# Side-chain swaps at an antibody interface with CutA

The surface that this antibody Fv covers on CutA, an archaeal divalent-cation tolerance protein, has three main parts: helices rich in lysine and arginine, strands bearing aromatic and acidic side chains, and a loop that presents proline, tyrosine and lysine in succession.

Target sequence: MMEETDSLVQIMTTVDSLKKAEVLARRLVEERYAACSQVLGPIKSTYWWEGRVERAEEWLIIFKTLNSLVEKATLEIERRHPYKTPEIILSGPHEASEGYLKWIKQVLGSE

Starting design: VH: QVQLVQSGAEVKKPGASVKVSCKAFGYTFTSYHIHWVRQAPGQGLEWVGWIDAGDGKTNYAQKFQGRVTMTRDTSISTAYMELSRLRSDDTAVYYCARDGKSLHTPFPIGYWGQGTMVTVSS VL: DIQMTQSPSSVSASVGDRVTIACRASQSVDFLLNWYQQRPGKAPQLLIYAADELASGVPSRFSGSGSGTDFTLTINSLQPEDFATYYCQQILGRHGTFGGGTKLEIK

A model of the two together, with the target as the first chain:
């Protein structure tokens, strides 16, 4: 559902290899859950697990999407994510340059 | 060490129900899922479903939807699988298994119980 | 549901041989595929997860490859303990469909 006031939202998630990050990033864009994605890494993650502090090397994926698609995109990320409890964080709504937001709406709203 | 100990063999008649238990040792029970997988004699593995031991959420294979119920008792670190309206083709060894050991670990089944034979016969 | 097809259903081989086992999904599961070994009379054990990652304690003669719909388990230089049945499992959507299995027998 695309609305005239639809806004840019970013979805962030992490995976434990560049190869897996690129596959997940590509899938979500190819299927039009996001207009584009960016993979950053490696990053060093530090987190509590079973009473211990654990460390891991990960890759951060940032998806650019519209607020109206966030629920569907989040579910697809969960469905395809290799982790038991994946990080999925929403950031937004964001303002964007007029041309960039127009492009996102064309990519995700044209069909 | 991580260990899953299952209840003993069961013999049931068609139409009955069976409830298999799986007691967990050596890890924080509520941090993981418990999967149930069955294997008919001479046949391959068949995934039945999982339960999140922490919050009790479940996910069942479509074939078993409506006939299987998975529960757990966190006070005794035990998971249960109940299968109702049994048929002869439900005869199988039923395994419980724990998923991976870390938040960032993929969703593989890494530790298995010894199996519980359930025989359904007239 | 996603159908998982393994081939061959059985294979005979000798100690020291290289063996490959194939697994095909009816739709893309990306890298969300595991491999298990089951020795006679025993519970299955995890070998490979995420298509190509060795589980802890698994010898390096085992390797996994593939993505999408086509996956391969390779065992280099078979050992006596490798004669077992091997299963693939897809986990897309946190389901767990297994393939039909491949029995590896001593020639």
């Amino acid at each position: 559902m695309m609305e005239e006031t639809d806004s840019l939202v970013q979805i962030m998630t992490t995976v434990d290899s560049l190869k897996k990050a690129e596959v997940l990033a590509r899938r979500l864009v190819e299927e039009r859950y996001a207009a584009c994605s960016q993979v950053l890494g490696p990053i060093k993650s530090t987190y509590w697990w079973e009473g211990r502090v654990e460390r891991a090397e990960e890759w951060l994926i940032i998806f650019k999407t519209l607020n109206s698609l966030v629920e569907k995109a989040t579910l697809e990320i969960e469905r395809r994510h290799p982790y038991k409890t994946p990080e999925i964080i929403l950031s937004g709504p964001h303002e964007a340059s007029e041309g960039y937001l127009k492009w996102i709406k064309q990519v995700l709203g044209s069909e | 060490q991580v260990q899953l100990v299952q209840s003993g063999a069961e013999v049931k008649k068609p139409g009955a129900s069976v409830k298999v238990s799986c007691k967990a040792f050596g890890y924080t029970f509520t941090s993981y899922h418990i999967h149930w997988v069955r294997q008919a004699p001479g046949q391959g593995l068949e995934w039945v479903g999982w339960i999140d031991a922490g919050d009790g959420k479940t996910n069942y294979a479509q074939k078993f939807q409506g006939r299987v119920t998975m529960t757990r008792d966190t006070s005794i670190s035990t998971a249960y699988m109940e299968l109702s309206r049994l048929r002869s083709d439900d005869t199988a060894v039923y395994y419980c298994a724990r998923d991976g050991k870390s938040l960032h670990t993929p969703f593989p089944i890494g530790y298995w119980g010894q199996g519980t034979m359930v025989t359904v016969s007239s | 549901d996603i159908q998982m097809t393994q081939s061959p259903s059985s294979v005979s081989a000798s100690v020291g041989d290289r063996v490959t086992i194939a697994c095909r999904a009816s739709q893309s599961v990306d890298f969300l595929l595991n491999w298990y070994q089951q020795r006679p009379g025993k519970a299955p054990q995890l070998l490979i997860y995420a298509a190509d990652e060795l589980a802890s304690g698994v010898p390096s003669r085992f390797s996994g490859s593939g993505s999408g719909t086509d996956f391969t388990l390779t065992i280099n230089s078979l050992q006596p303990e490798d004669f077992a049945t091997y299963y693939c499992q897809q986990i897309l959507g946190r389901h767990g469909t297994f393939g039909g299995g491949t029995k590896l027998e001593i020639k």

VL lies mainly over the helices and VH over the strands, and both reach the target's Pro82–Lys84 loop. Binder residues carry a VH or VL label, and unlabelled residues belong to CutA. Numbering runs sequentially along each chain and follows no antibody convention.

All structures here are predictions, and every change in binding is a model's estimate rather than a measurement. Each step starts from the best design so far and is compared with it.

## VL L32Y

VL Leu32, in CDR-L1, rests against Arg80 and Pro82. Swapping it for tyrosine is predicted to diminish binding sharply. The variant cannot be placed reliably on the target, so its contacts are unknown, but a long, rigid ring may not fit where leucine does.

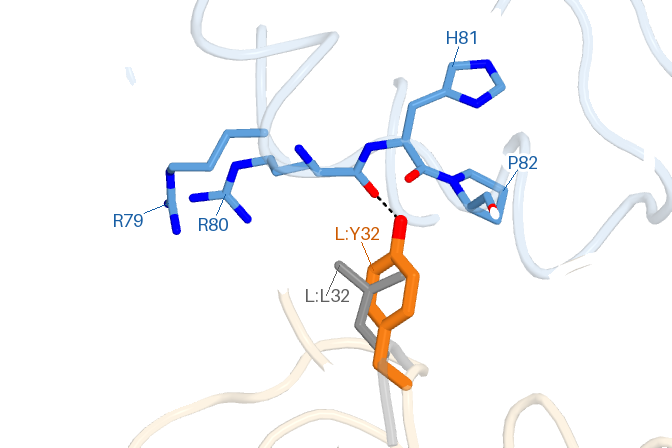
VL L32Y near Arg80 and Pro82, with the old side chain gray, the new one orange and target residues blue. Dashes in these pictures mark polar contacts in a single prediction; the text goes by what most predictions agree on, which may be fewer bonds.

## VL G93Y

Tyrosine replaces VL Gly93 of CDR-L3, whose backbone hydrogen-bonds to that of Arg79. The variant underperforms badly in silico, and its docking is uncertain. Glycine probably permits a close approach or a loop shape that a large side chain prevents.

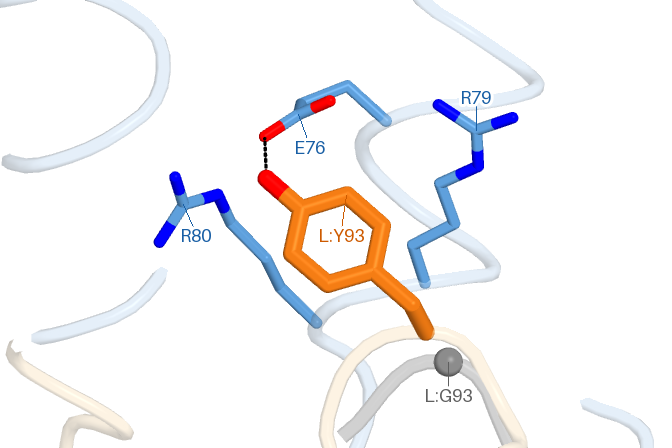
VL G93Y with the target's Glu76, Arg79 and Arg80.

## VL L92F

VL Leu92 lies against Arg79 and Arg80. With phenylalanine here, the design underperforms in silico and gives no trustworthy model of the complex. Both side chains are hydrophobic, so size or shape is the likelier difficulty.

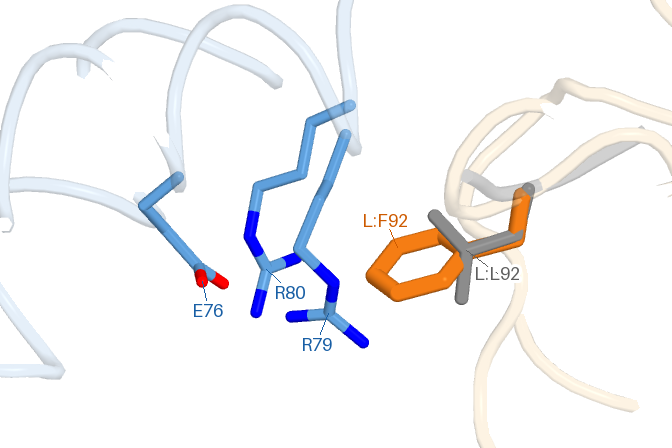
VL L92F beside the target's Glu76, Arg79 and Arg80.

## VL D52S

Serine takes the place of VL Asp52, which forms a salt bridge from CDR-L2 to Lys19. Predicted binding is essentially unchanged, and the swap is not kept. The serine finds no lasting partner, while elsewhere VH Phe107 settles against Pro82. The bridge may be worth little, as is common when water competes for both charges.

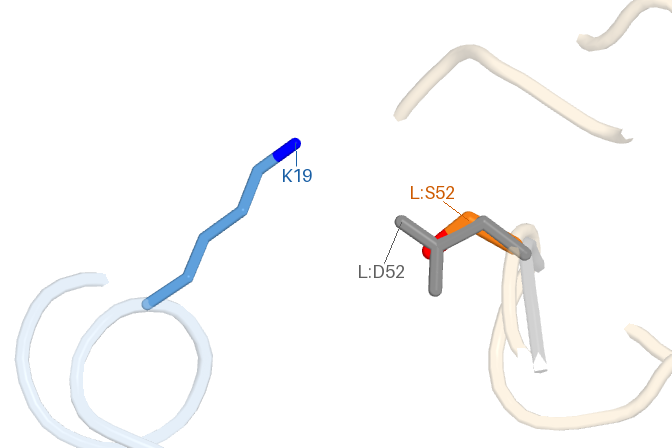
VL D52S and the target's Lys19.

## VL L92Q/R94E

This step puts glutamine at VL Leu92, which touches Arg79 and Arg80, and glutamate at VL Arg94, which leans on Lys84 and hydrogen-bonds to the backbone of Tyr83 and Lys84. Together they are predicted to diminish binding greatly. No dependable pose emerges. Glutamate cannot donate hydrogen bonds as arginine does, but this step alone cannot divide the blame.

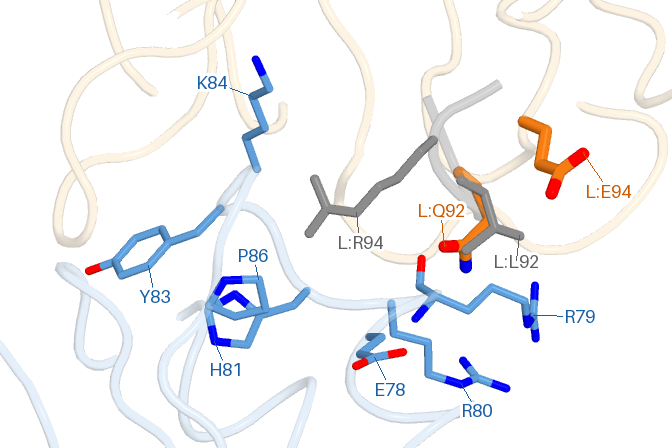
VL L92Q/R94E with target residues including Arg79, Arg80, Tyr83 and Lys84.

## VH S102F

VH Ser102, in CDR-H3, hydrogen-bonds to Tyr47 and Glu54 and touches Trp49. A phenylalanine here performs about equally in silico, so the starting design stays.

The new residue contacts Trp49, Lys84 and Thr85, and its backbone bonds to that of Thr85. VH Asp99 gains a salt bridge to Lys84 and VH Thr28 a backbone hydrogen bond to Glu50, while VH Ser31 loses its bond to Lys84. Gains and losses appear to cancel.

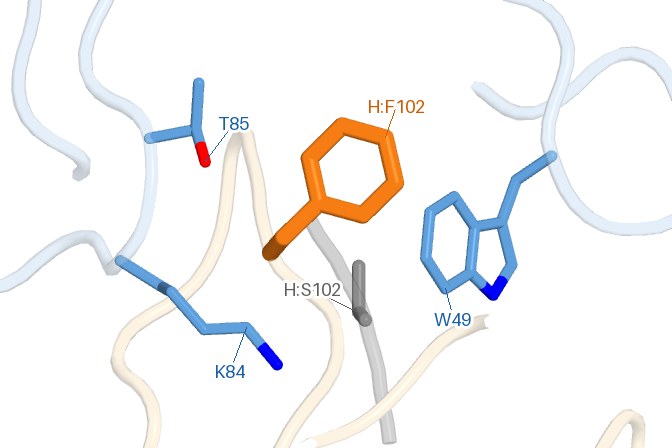
VH S102F with Trp49, Lys84 and Thr85, the old binder superimposed on the new pose.

## VH F107Y

Tyrosine adds a hydroxyl to VH Phe107, a CDR-H3 residue that lies against Lys84 and shares a backbone hydrogen bond with Pro82. The swap is predicted to boost binding and is carried forward.

Tyrosine keeps both contacts and extends its packing to Pro82 and Tyr83, and VH Thr28 gains a backbone hydrogen bond to Glu50. Fuller coverage of the target loop is a plausible cause, since aromatic rings pair well with proline and with the aliphatic stem of lysine.

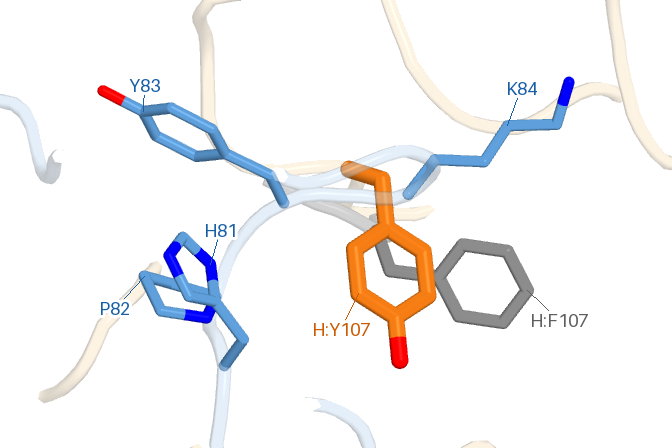
VH F107Y and the target loop from His81 to Lys84.

## VH Y32E

VH Tyr32 of CDR-H1 meets Trp49 and Glu50 through both packing and hydrogen bonds. Glutamate in its place underperforms in silico. It forms a salt bridge with Lys84 but sits close to the like charge of Glu50, and the contacts of VH Thr28 with Glu50 (the backbone bond) and VH Tyr107 with Pro82 (the packing) lapse. Repulsion and the missing ring probably outweigh the new bridge.

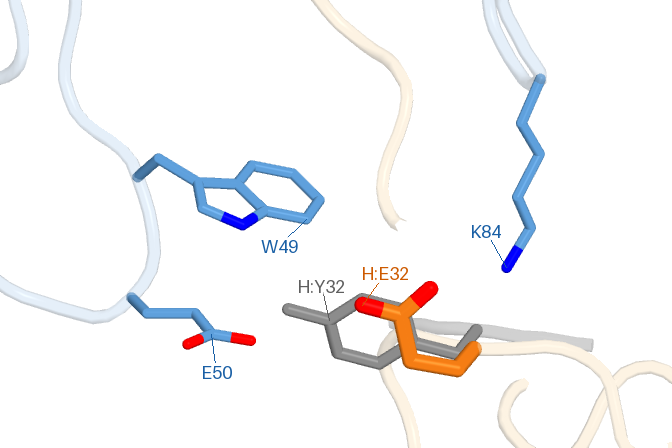
VH Y32E among the target's Trp49, Glu50 and Lys84.

## VH S102L/H104I

Leucine replaces VH Ser102, still in contact with Tyr47, Trp49 and Glu54. Isoleucine replaces VH His104, which rests on Tyr47 and Glu58, hydrogen-bonds to Glu58 and makes a backbone hydrogen bond with Tyr83. The pair underperforms by a wide margin in silico, leaving the binding mode unresolved. Because VH position 102 tolerates phenylalanine, suspicion falls on the lost histidine, although no variant tests that alone.

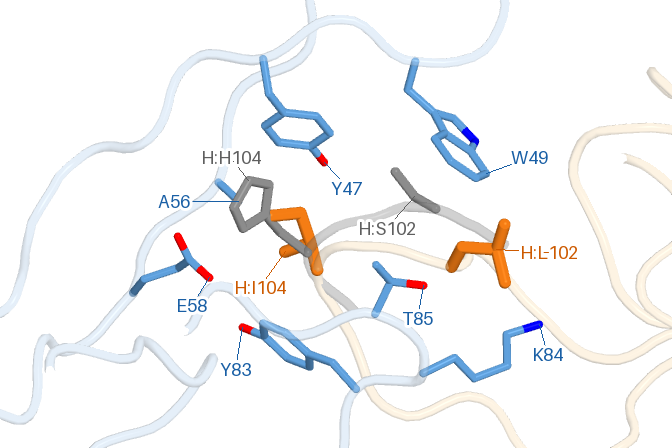
VH S102L/H104I with target residues including Tyr47, Trp49, Glu58 and Tyr83.

## VL G93L

VL Gly93, the backbone partner of Arg79, now becomes leucine. This is predicted to diminish binding severely, and no credible complex results. Aliphatic and aromatic replacements fare alike, which suggests a lack of room or a need for glycine's backbone freedom.

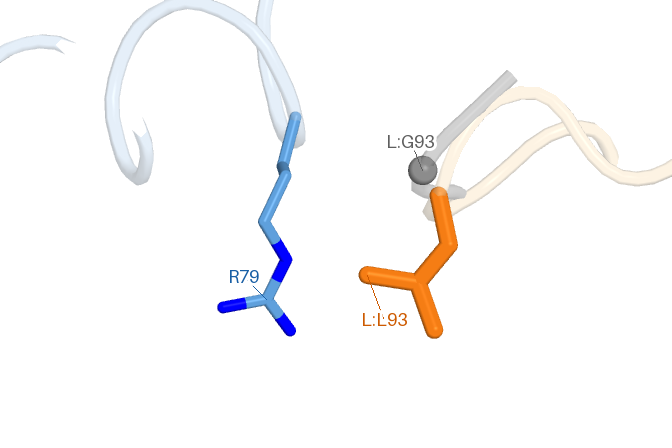
VL G93L next to the target's Arg79.

## VL L92Q

Here glutamine is the only swap, replacing VL Leu92 against Arg79 and Arg80. The variant underperforms in silico. Glutamine touches Arg79 and hydrogen-bonds to it but gives up Arg80, and VL Ser28 loses its hydrogen bond to Arg27.

Leucine seems to fit the two arginines better than either a polar or an aromatic residue. The larger loss with VL L92Q/R94E hints at a separate cost for removing VL Arg94, though the parent designs differ.

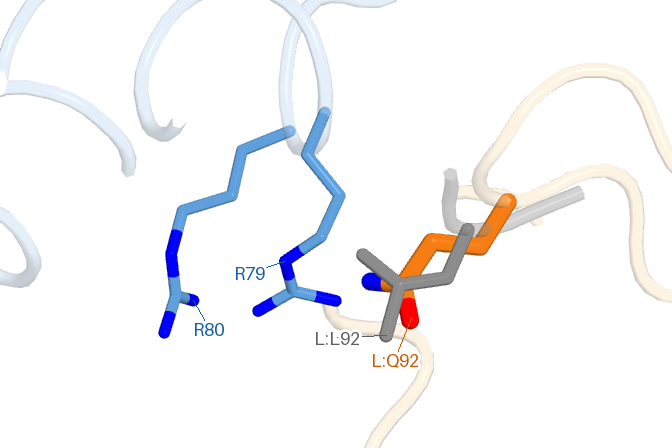
VL L92Q with the target's Arg79 and Arg80.

## VL V29I

Isoleucine adds one carbon to VL Val29, a CDR-L1 residue with no persistent contact to CutA. The variant outperforms its parent in silico and becomes the best design so far. Isoleucine makes no stable contact either, so the contacts do not explain the gain. It may help support the loop from within.

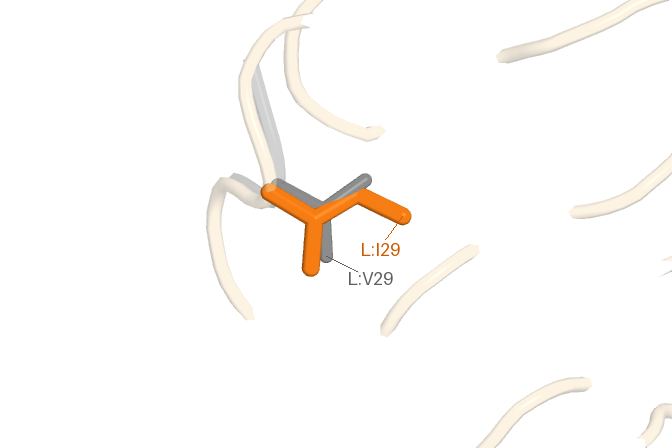
VL V29I, with no target residue near enough to be drawn.

## VH Y107R

VH Tyr107 covers Pro82, Tyr83 and Lys84. An arginine here is predicted to diminish binding, so tyrosine stays. Arginine takes no steady hold on the target, although VH His104 picks up a backbone hydrogen bond with Tyr83. Lost ring packing is the likely cost, perhaps compounded by positive charge near Lys84.

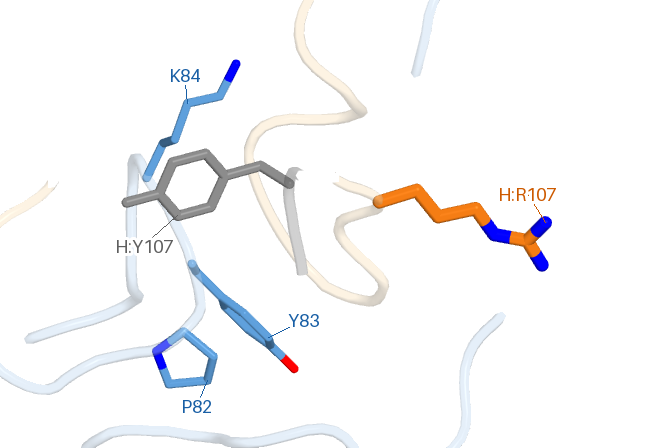
VH Y107R with the target's Pro82, Tyr83 and Lys84.

## VH S102G/T105S

Glycine replaces VH Ser102, which in the current model touches Trp49 and Lys84 and pairs its backbone with those of Lys84 and Thr85. Serine replaces VH Thr105, which only grazes Asp16, Pro82 and Tyr83. The combination is predicted to boost binding, and both swaps are kept.

Glycine retains the backbone bonds, and the new serine remains peripheral. VH Tyr32 loses its hydrogen bond to Glu50, and VH Asp99 its packing against Lys84, so the contacts offer no clear explanation. Smaller residues may let CDR-H3 settle with less strain, but neither swap can be credited alone.

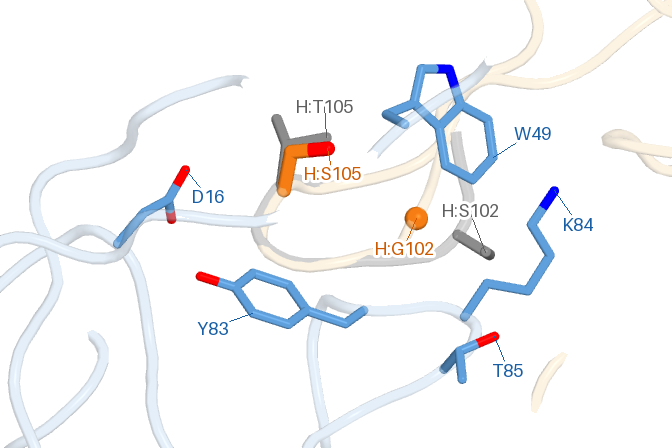
VH S102G/T105S with the target's Asp16, Trp49, Tyr83, Lys84 and Thr85.

## VH H33Q / VL A50W

VH His33, which abuts Lys84 from CDR-H1, becomes glutamine. VL Ala50, which has a backbone hydrogen bond from CDR-L2 to Lys20, becomes tryptophan. In silico the design underperforms heavily, and neither swap is kept.

Glutamine still touches Lys84, and tryptophan reaches Lys20, Pro82 and Tyr83. VH gains contacts with Tyr47 and Glu50, but VH Gly100 loses its backbone bond to Lys84, VH Pro106 leaves Asp16, and VH Tyr107 leaves Pro82. The bulky indole may displace CDR-H3, although the glutamine could also contribute.

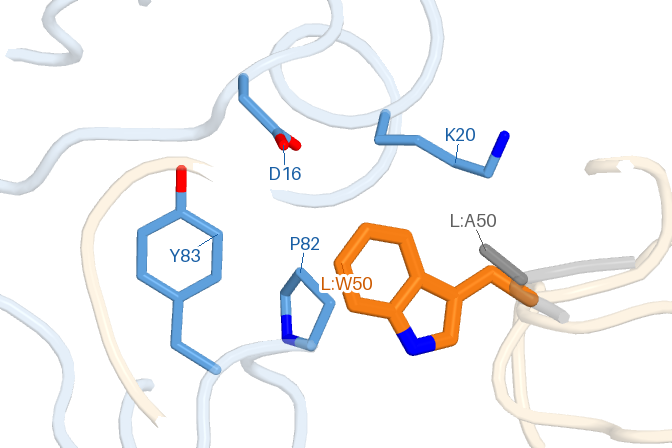
VL A50W with the target's Asp16, Lys20, Pro82 and Tyr83.

## The resulting design and what CutA wants

The best design of the series carries VH S102G/T105S/F107Y and VL V29I. It far outperforms the start in silico, and its interface is modelled with confidence.

Final design: VH: QVQLVQSGAEVKKPGASVKVSCKAFGYTFTSYHIHWVRQAPGQGLEWVGWIDAGDGKTNYAQKFQGRVTMTRDTSISTAYMELSRLRSDDTAVYYCARDGKGLHSPYPIGYWGQGTMVTVSS VL: DIQMTQSPSSVSASVGDRVTIACRASQSIDFLLNWYQQRPGKAPQLLIYAADELASGVPSRFSGSGSGTDFTLTINSLQPEDFATYYCQQILGRHGTFGGGTKLEIK

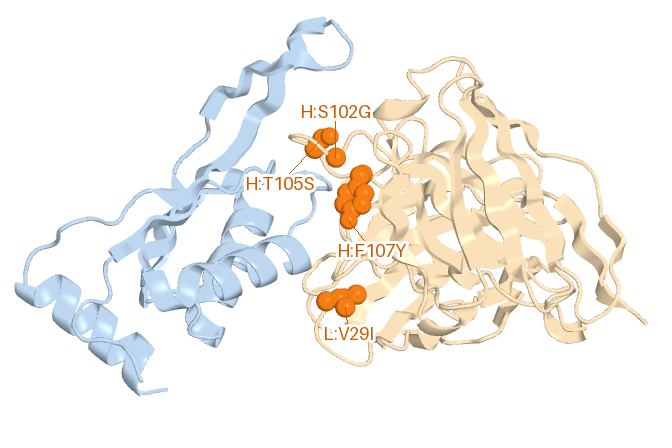
The final complex, with CutA pale blue, the binder pale orange and side chains that differ from the start as orange spheres.

On the Pro82–Lys84 loop, the predictions favor an aromatic ring at VH position 107, with tyrosine ahead of phenylalanine, and probably a hydrogen-bond donor such as VL Arg94. Toward the strands they favor VH Tyr32 against Trp49 and, less certainly, the polar ring of VH His104 against Tyr47 and Glu58. The small VH Gly102 and VH Ser105 are favored as a pair.

On the helices, the preference is for VL Leu32, VL Leu92 and VL Gly93 around Arg79 and Arg80, with VL Ile29 behind the interface. Acidic VL residues meet the basic side chains here, though the bridge to Lys19 appears dispensable. The predictions argue against added bulk at these close VL contacts, glutamine at VL position 92, an acid beside Glu50 and arginine at VH position 107, and they suggest that a new contact is of little use if it costs an established fit.